Reading side-chain swaps in a minibinder against a bacterial dehydratase

A tryptophan presents its broad ring on one helix of the target, a putative bacterial pterin-4-alpha-carbinolamine dehydratase. Nearby lies a patch of alanines and larger nonpolar residues, which an 84-residue minibinder covers with its third and fourth helices. All structures and binding effects described here, however believable, are computed rather than measured.

Target sequence: MSDHSLSERKCLPCEGGTQPLGQDRIAELLPQIPGWQVDEEGKKIYRRYEFKGFYKTMAFINAMAWIANQEAHHPDFEAGYNFCLVHFTTHAIDGLSENDFICAAKVNALLDD

Starting binder sequence: SKIDKAELIKIMKTEYGMTDEEAQEIANAPSAEAALKGYFKYIKKLLQYVLNSPNEDEEKMKKGFQILIGFNKLSRKILEYYSQ

This is the structural model for those sequences.
């Protein structure tokens, strides 16, 4: 309970045999990443960001790329002139891990006050 | 050999536009982890600078964007400094 907030945690390696997060844990974590949604299968989280032009879209993507490289946990994303749709999932376990929520929280922190 | 503290501070200030206080916080951190927390604050500040710039101010937006794309290069210099 006195541990770090989600955005201050560090991703850990997610090796084979680790179980995906269950519904109870997802429900506990999701309120800590406002704006993110869980897909129908409970296997990925996602958020769409909108920006006023391509410079700003790419600036966000480059800041997010730094987080992903630092955590060794990378999103999938689609981007256009004025948007970026970000997805996190943990491919090694075909589902969600704590890392997905940690990285989503850090991406949220880029844009919070 | 490798980058010393004074050289790292100079790079952060002259090539990446950090204030002396920002550069000192990163270079004097007690660990690489603490330095990277300080670096995150700078990335956030720079992203917000770009996002809040008027689209018509091309020089401001271009300058901020160019610094942003150098993030991984500077991050590697910081990590090298703490690993030596």
């Amino acid at each position: 309970m006195s541990d770090h907030s989600l955005s201050e945690r560090k991703c850990l390696p997610c090796e084979g045999g680790t179980q995906p997060l269950g519904q109870d844990r997802i429900a506990e974590l999701l309120p800590q990443i406002p704006g993110w949604q869980v897909d129908e299968e409970g296997k990925k989280i996602y958020r769409r960001y909108e920006f006023k032009g391509f410079y700003k879209t790419m600036a966000f993507i480059n800041a997010m790329a730094w987080i992903a490289n630092q955590e060794a946990h990378h999103p999938d994303f689609e981007a256009g002139y004025n948007f970026c749709l970000v997805h996190f999932t943990t491919h090694a376990i075909d589902g969600l891990s704590e890392n997905d929520f940690i990285c989503a929280a850090k991406v949220n922190a880029l844009l919070d006050d | 050999s490798k980058i010393d503290k004074a050289e790292l501070i100079k790079i952060m200030k002259t090539e990446y536009g950090m204030t002396d206080e920002e550069a000192q916080e990163i270079a004097n951190a007690p660990s690489a982890e603490a330095a990277l927390k300080g670096y995150f604050k700078y990335i956030k500040k720079l992203l917000q600078y770009v996002l809040n710039s008027p689209n018509e101010d091309e020089e401001k937006m271009k300058k901020g964007f160019q610094i942003l794309i150098g993030f991984n290069k500077l991050s590697r210099k910081i990590l090298e400094y703490y690993s030596q």

At the outset, the binder's Tyr39, Phe40, Ile43, Phe71 and Ser75 gather around the target's Trp66, while the loop between the two binder helices meets the target's Lys52 and Lys56. Each mutant is made from the best design so far and compared with it.

With N55W, predicted engagement of the target wanes sharply. The binder's Asn55 sits in the loop, hydrogen bonding to the target's Lys56 and to the backbone of its Lys52. The mutant cannot be placed reliably on the target, and it is dropped. Probably a bulky indole cannot stand in for a small amide that both donates and accepts hydrogen bonds.

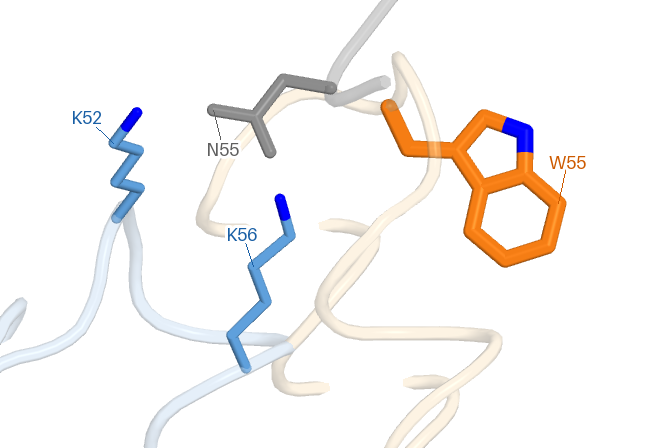
N55W laid onto the earlier pose, with the old side chain gray, the new one orange and the target's Lys52 and Lys56 blue. Dashes in these pictures mark polar contacts in a single prediction; the description keeps to bonds found in a majority of the models.

Modelled binding deteriorates greatly after F40W, so the phenylalanine stays. From the third helix, the binder's Phe40 rests against the target's Trp66, Ile67, Ala109 and Leu110, bridging two stretches of its chain. No trustworthy arrangement emerges with tryptophan, whose double ring may be too large for that space.

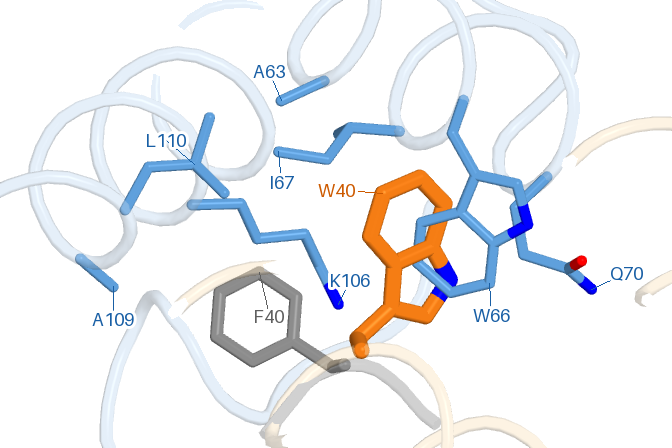
F40W laid onto the earlier pose, among the target's Trp66, Ile67, Ala109 and Leu110.

With L79S present, the binder's hold is expected to stay about the same. Leu79, on the binder's fourth helix, only grazes the target's Gln70, and serine makes no lasting contact. There seems to be little to lose at this fringe position, and the swap is not kept.

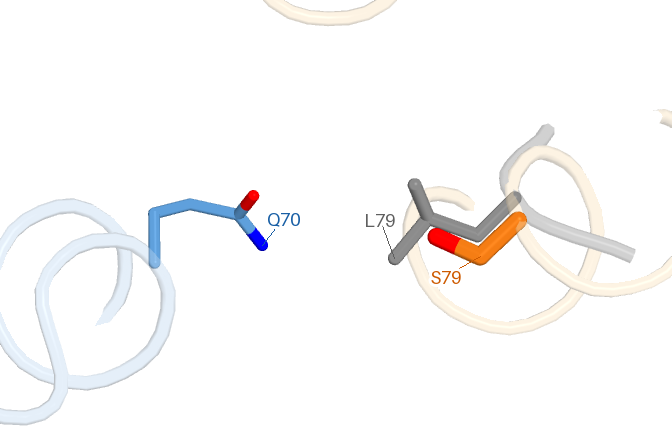
L79S beside the target's Gln70.

Engagement by the L47V mutant is predicted to fall steeply. Leu47, on the binder's third helix, nestles against the target's Ala59, Phe60 and Leu110, whereas the mutant finds no convincing fit and is set aside. Valine is also nonpolar, but it is shorter and less comfortable in a helix, so it plausibly leaves this patch unfilled.

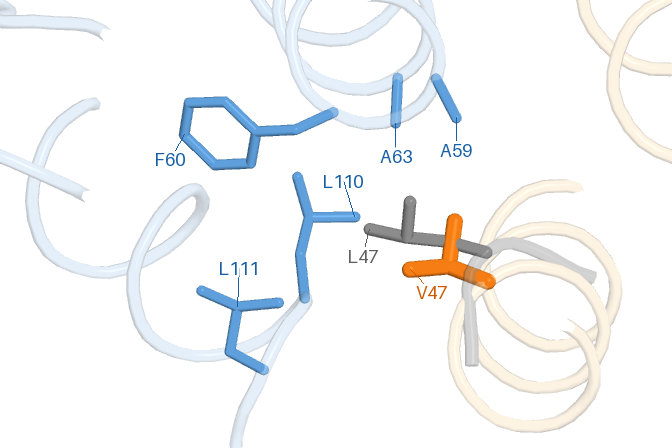
L47V laid onto the earlier pose, near the target's Ala59, Phe60 and Leu110.

After I43Y, computed binding is far worse. The binder's Ile43, one helical turn from Leu47, lies against the target's Ala63 and Trp66. With tyrosine the complex is too uncertain to read contacts from. A target alanine lets a helix come close, and a long ring probably obstructs that approach. Isoleucine stays.

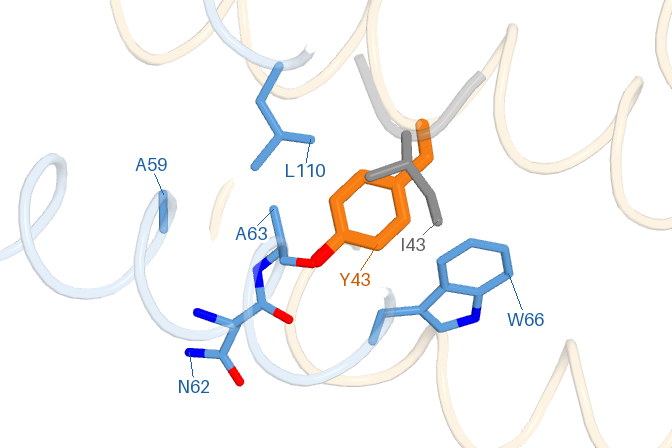
I43Y with the target's Ala59, Asn62, Ala63, Trp66 and Leu110.

Once Q48L is present, the predicted hold loosens greatly. Gln48, on the binder's third helix, hydrogen bonds to the backbone of the target's Asp112. A leucine side chain cannot form that bond, which may be why the mutant has no dependable placement. It is discarded.

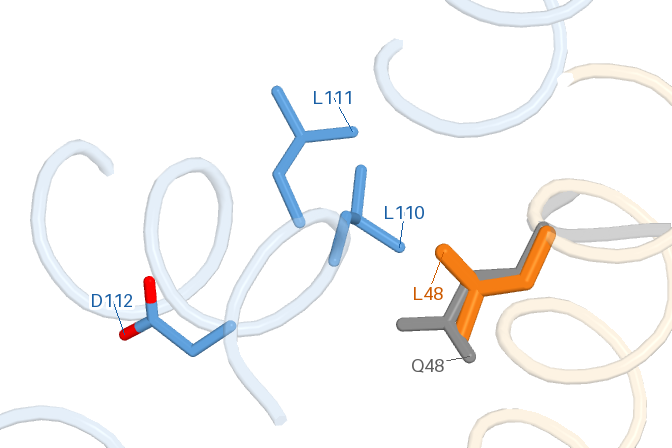
Q48L laid onto the earlier pose, near the target's Leu110, Leu111 and Asp112.

Modelled engagement by the K44I mutant drops heavily. Lys44, on the same binder helix, leans on the target's Ala109 and Leu110 and hydrogen bonds to the backbone of Ala109 and Asp112. Lysine suits such a helix end, where backbone carbonyls are free. Isoleucine lacks both its reach and its amino group, a likely reason that no clear binding mode emerges. Lysine is retained.

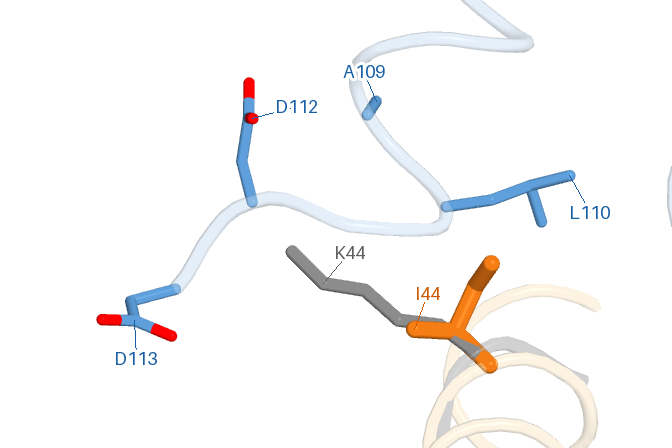
K44I laid onto the earlier pose, near the target's Ala109, Leu110, Asp112 and Asp113.

Binding is predicted to deteriorate after L51F. Leu51, late in the binder's third helix, touches the target's Phe51 and Lys56 and bonds to that lysine through its own backbone. The new ring keeps these contacts and adds the target's Leu111, while the binder's Glu58 meets the target's Tyr55. However, the binder's Lys44 and Gln48 lose their bonds to the target's Asp112 backbone, and its Leu47 leaves the target's Phe60. The extra bulk seems to shift the helix, and the starting design remains the best so far.

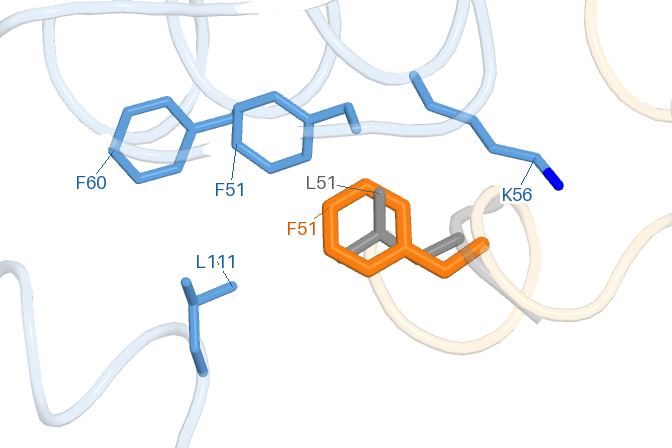
The binder's L51F among the target's Phe51, Lys56, Phe60 and Leu111.

Provided S53L is present, the hold is expected to tighten, and this mutant becomes the best design so far. Binder position 53, in the loop, bonds to the target's Lys56 through its backbone with either side chain. Elsewhere, the binder's Leu47 gains the target's Leu111, and its Val50 loses the target's Ala59. These contacts do not clearly explain the gain, though leucine may alter how the loop sits.

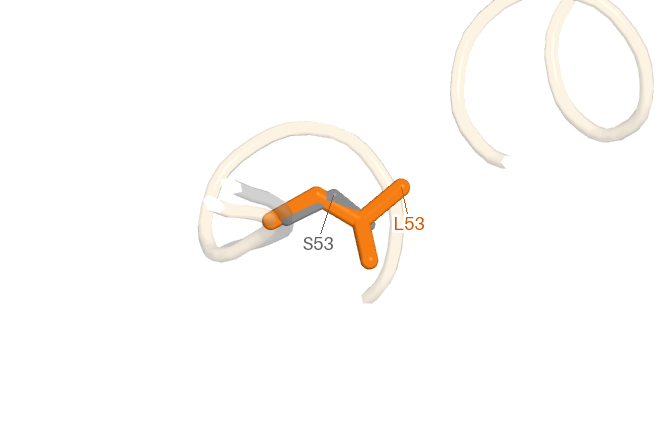
S53L, with no target residue near enough to draw.

Predicted engagement intensifies with F65L, which is carried forward alongside S53L. On the binder's fourth helix, leucine touches the same target residues as phenylalanine: Tyr55, Met58 and Ala59. The binder's Glu58 now also settles against the target's Tyr55. A smaller nonpolar side chain perhaps lets this end of the helix seat more snugly.

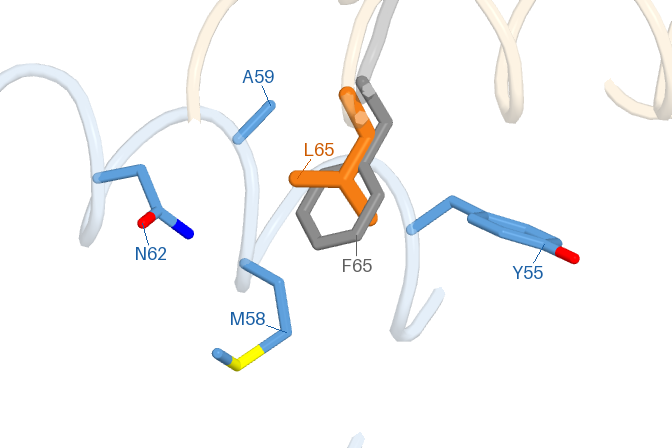
F65L facing the target's Tyr55, Met58, Ala59 and Asn62.

Computed binding remains comparable after I69T. At this position on the binder's fourth helix, isoleucine and threonine alike merely brush the target's Asn62. A salt bridge appears between the binder's Lys44 and the target's Asp113, but it brings no evident benefit, and the swap is left behind.

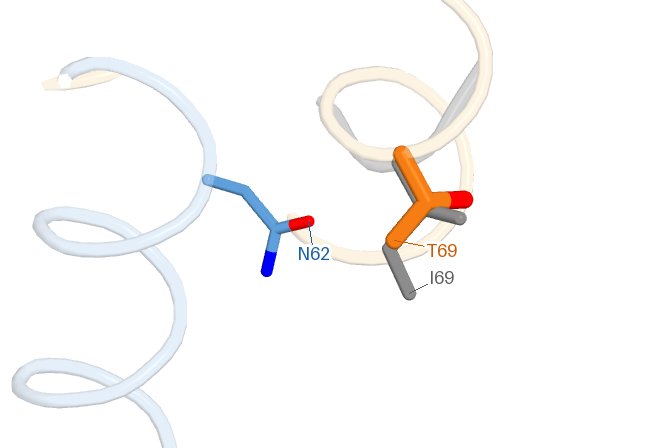
I69T beside the target's Asn62.

With N72Y in place, the modelled hold loosens, so asparagine stays. Asn72, on the binder's fourth helix, lightly touches the target's Trp66, Asn69 and Gln70, while tyrosine skims only Asn69. Such faint contacts explain little, but a rigid ring may fit this partly polar edge less well than an amide.

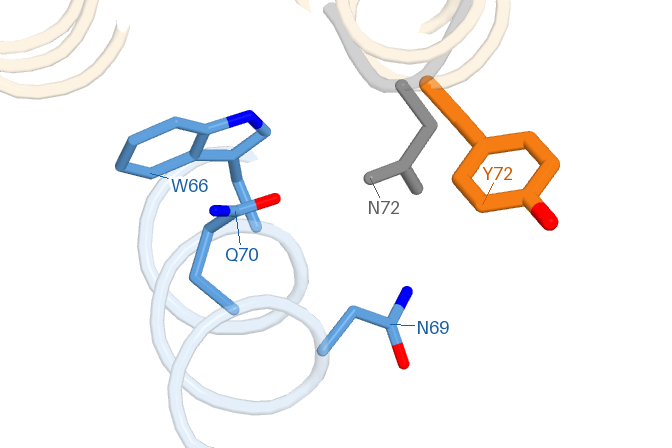
N72Y near the target's Trp66, Asn69 and Gln70.

Engagement by the I3K mutant is predicted to persist essentially unchanged. Position 3 lies in a loop near the binder's amino terminus, where neither isoleucine nor lysine keeps contact with the target. That presumably explains why adding a charge matters so little. The swap is not adopted.

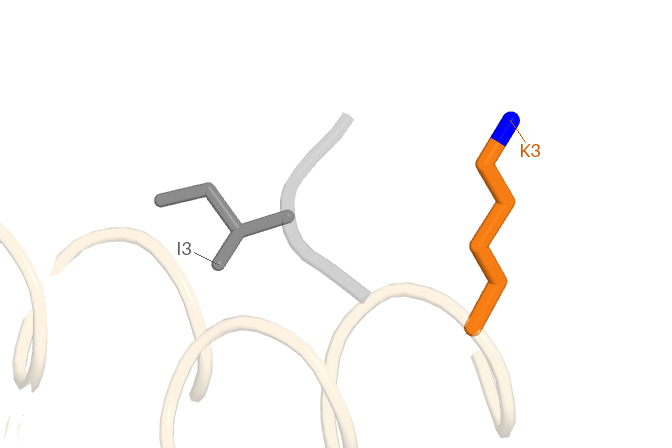
I3K, with the old binder laid onto the new pose and no target residue near enough to draw.

Modelled binding deteriorates after E58D. Glu58, early in the binder's fourth helix, lies against the target's Tyr55, and aspartate has no stable contact with the target. Because the charge is the same, the missing methylene is the likely cause, through shorter reach or a less stable helix. Glutamate stays.

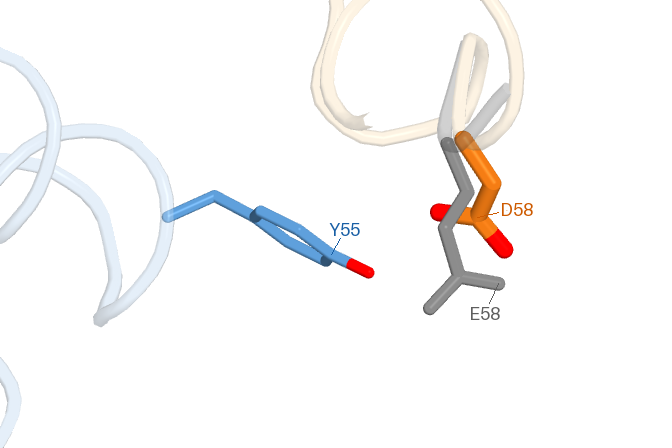
E58D beside the target's Tyr55.

Given Y39L, the binder's hold is predicted to tighten, and the swap joins S53L and F65L in the best design so far. Leucine, like tyrosine, meets the target's Trp66 from the third helix, and the binder's Ile69 now sits against the target's Asn62. A compact aliphatic side chain may fit the crowd around the indole better and let the neighboring helix settle.

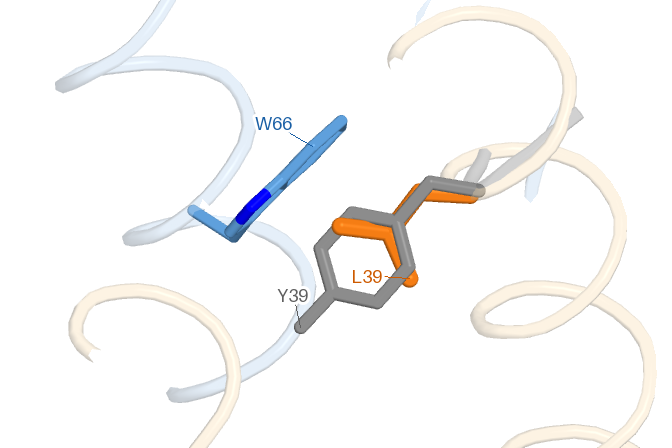
Y39L beside the target's Trp66.

Computed engagement by the N72Q mutant stays about level. In the best design so far, the binder's Asn72 now hydrogen bonds to the target's Asn69. Glutamine keeps that bond and presses against the target's Trp66 and Asn69, but the binder's Phe71 loses touch with Trp66. Gain and loss appear to cancel, and asparagine is kept.

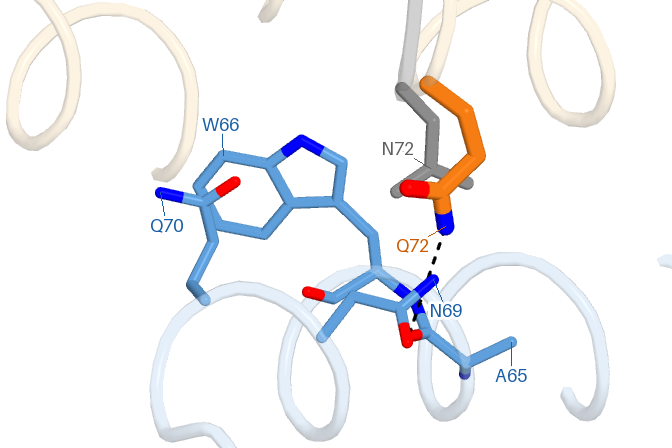
N72Q near the target's Ala65, Trp66, Asn69 and Gln70.

After L65V, predicted binding remains comparable. Valine keeps the binder's contacts with the target's Tyr55 and Ala59 but gives up Met58. Meanwhile the binder's Val50 and Asn72 come to rest on the target's Ala59 and Asn69, respectively, which may compensate. Either aliphatic residue seems to serve here, and leucine stays.

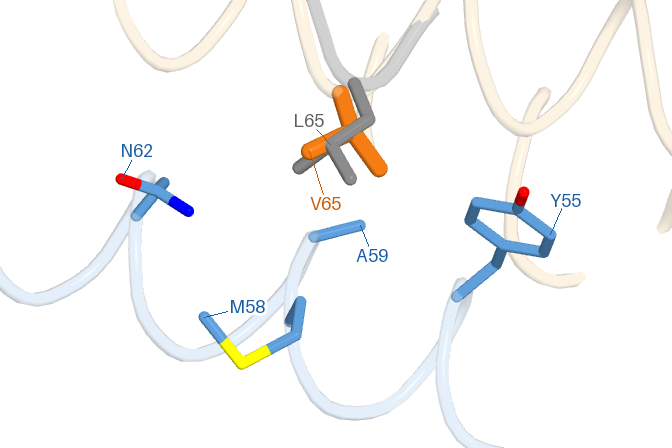
L65V facing the target's Tyr55, Met58, Ala59 and Asn62.

With F40Y present, the expected hold is much the same. Like the binder's Phe40, tyrosine lies against the target's Trp66 and Ile67, but it trades Ala109 and Leu110 for a hydrogen bond to the backbone of the target's Lys106. The exchange looks even and is not carried forward. Together with F40W, it suggests room for a single ring but not a fused pair.

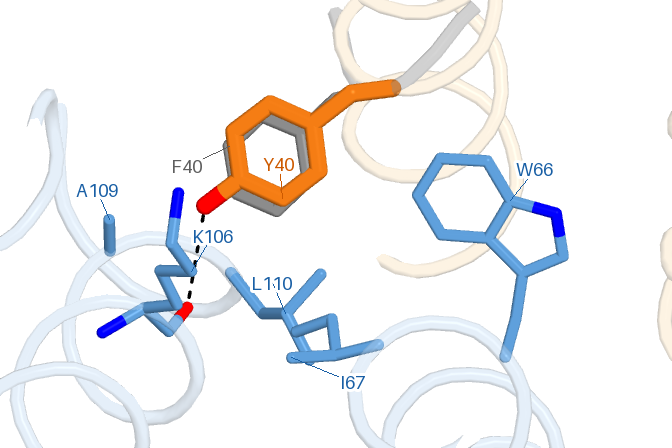
F40Y among the target's Trp66, Ile67, Lys106, Ala109 and Leu110.

The best design overall carries Y39L, S53L and F65L. It is predicted to bind far better than the start, with a confidently modelled interface.

Final binder sequence: SKIDKAELIKIMKTEYGMTDEEAQEIANAPSAEAALKGLFKYIKKLLQYVLNLPNEDEEKMKKGLQILIGFNKLSRKILEYYSQ

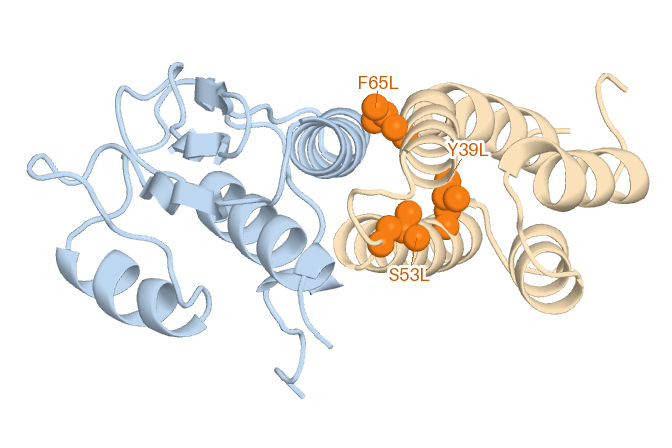
The whole final complex, with the target pale blue, the binder pale orange and the side chains from Y39L, S53L and F65L as orange spheres.

Against this target, the predictions favor a closely sized nonpolar core. The binder's Phe40, Ile43 and Leu47 cover the surface running from the target's Trp66 to its Ala59 and Leu110, and the binder's Leu51 meets the target's Phe51. Binder position 40 accepts phenylalanine or tyrosine. Leucine is preferred to the aromatic residues tried at binder positions 39, 51 and 65, with valine also acceptable at 65. It is also preferred to serine at 53, for less clear reasons.

Around that core, the predictions favor polar side chains of the right length. The binder's Lys44 and Gln48 bond to the target's backbone between Ala109 and Asp112, its Asn55 bonds to the target's Lys52 and Lys56, and its Glu58 reaches the target's Tyr55. Either amide at binder position 72 suits the target's Asn69. The changes to avoid in the binder are nonpolar replacements at 44, 48 and 55, shorter side chains at 47 and 58, tryptophan at 40, and added rings at 43, 51 and 72.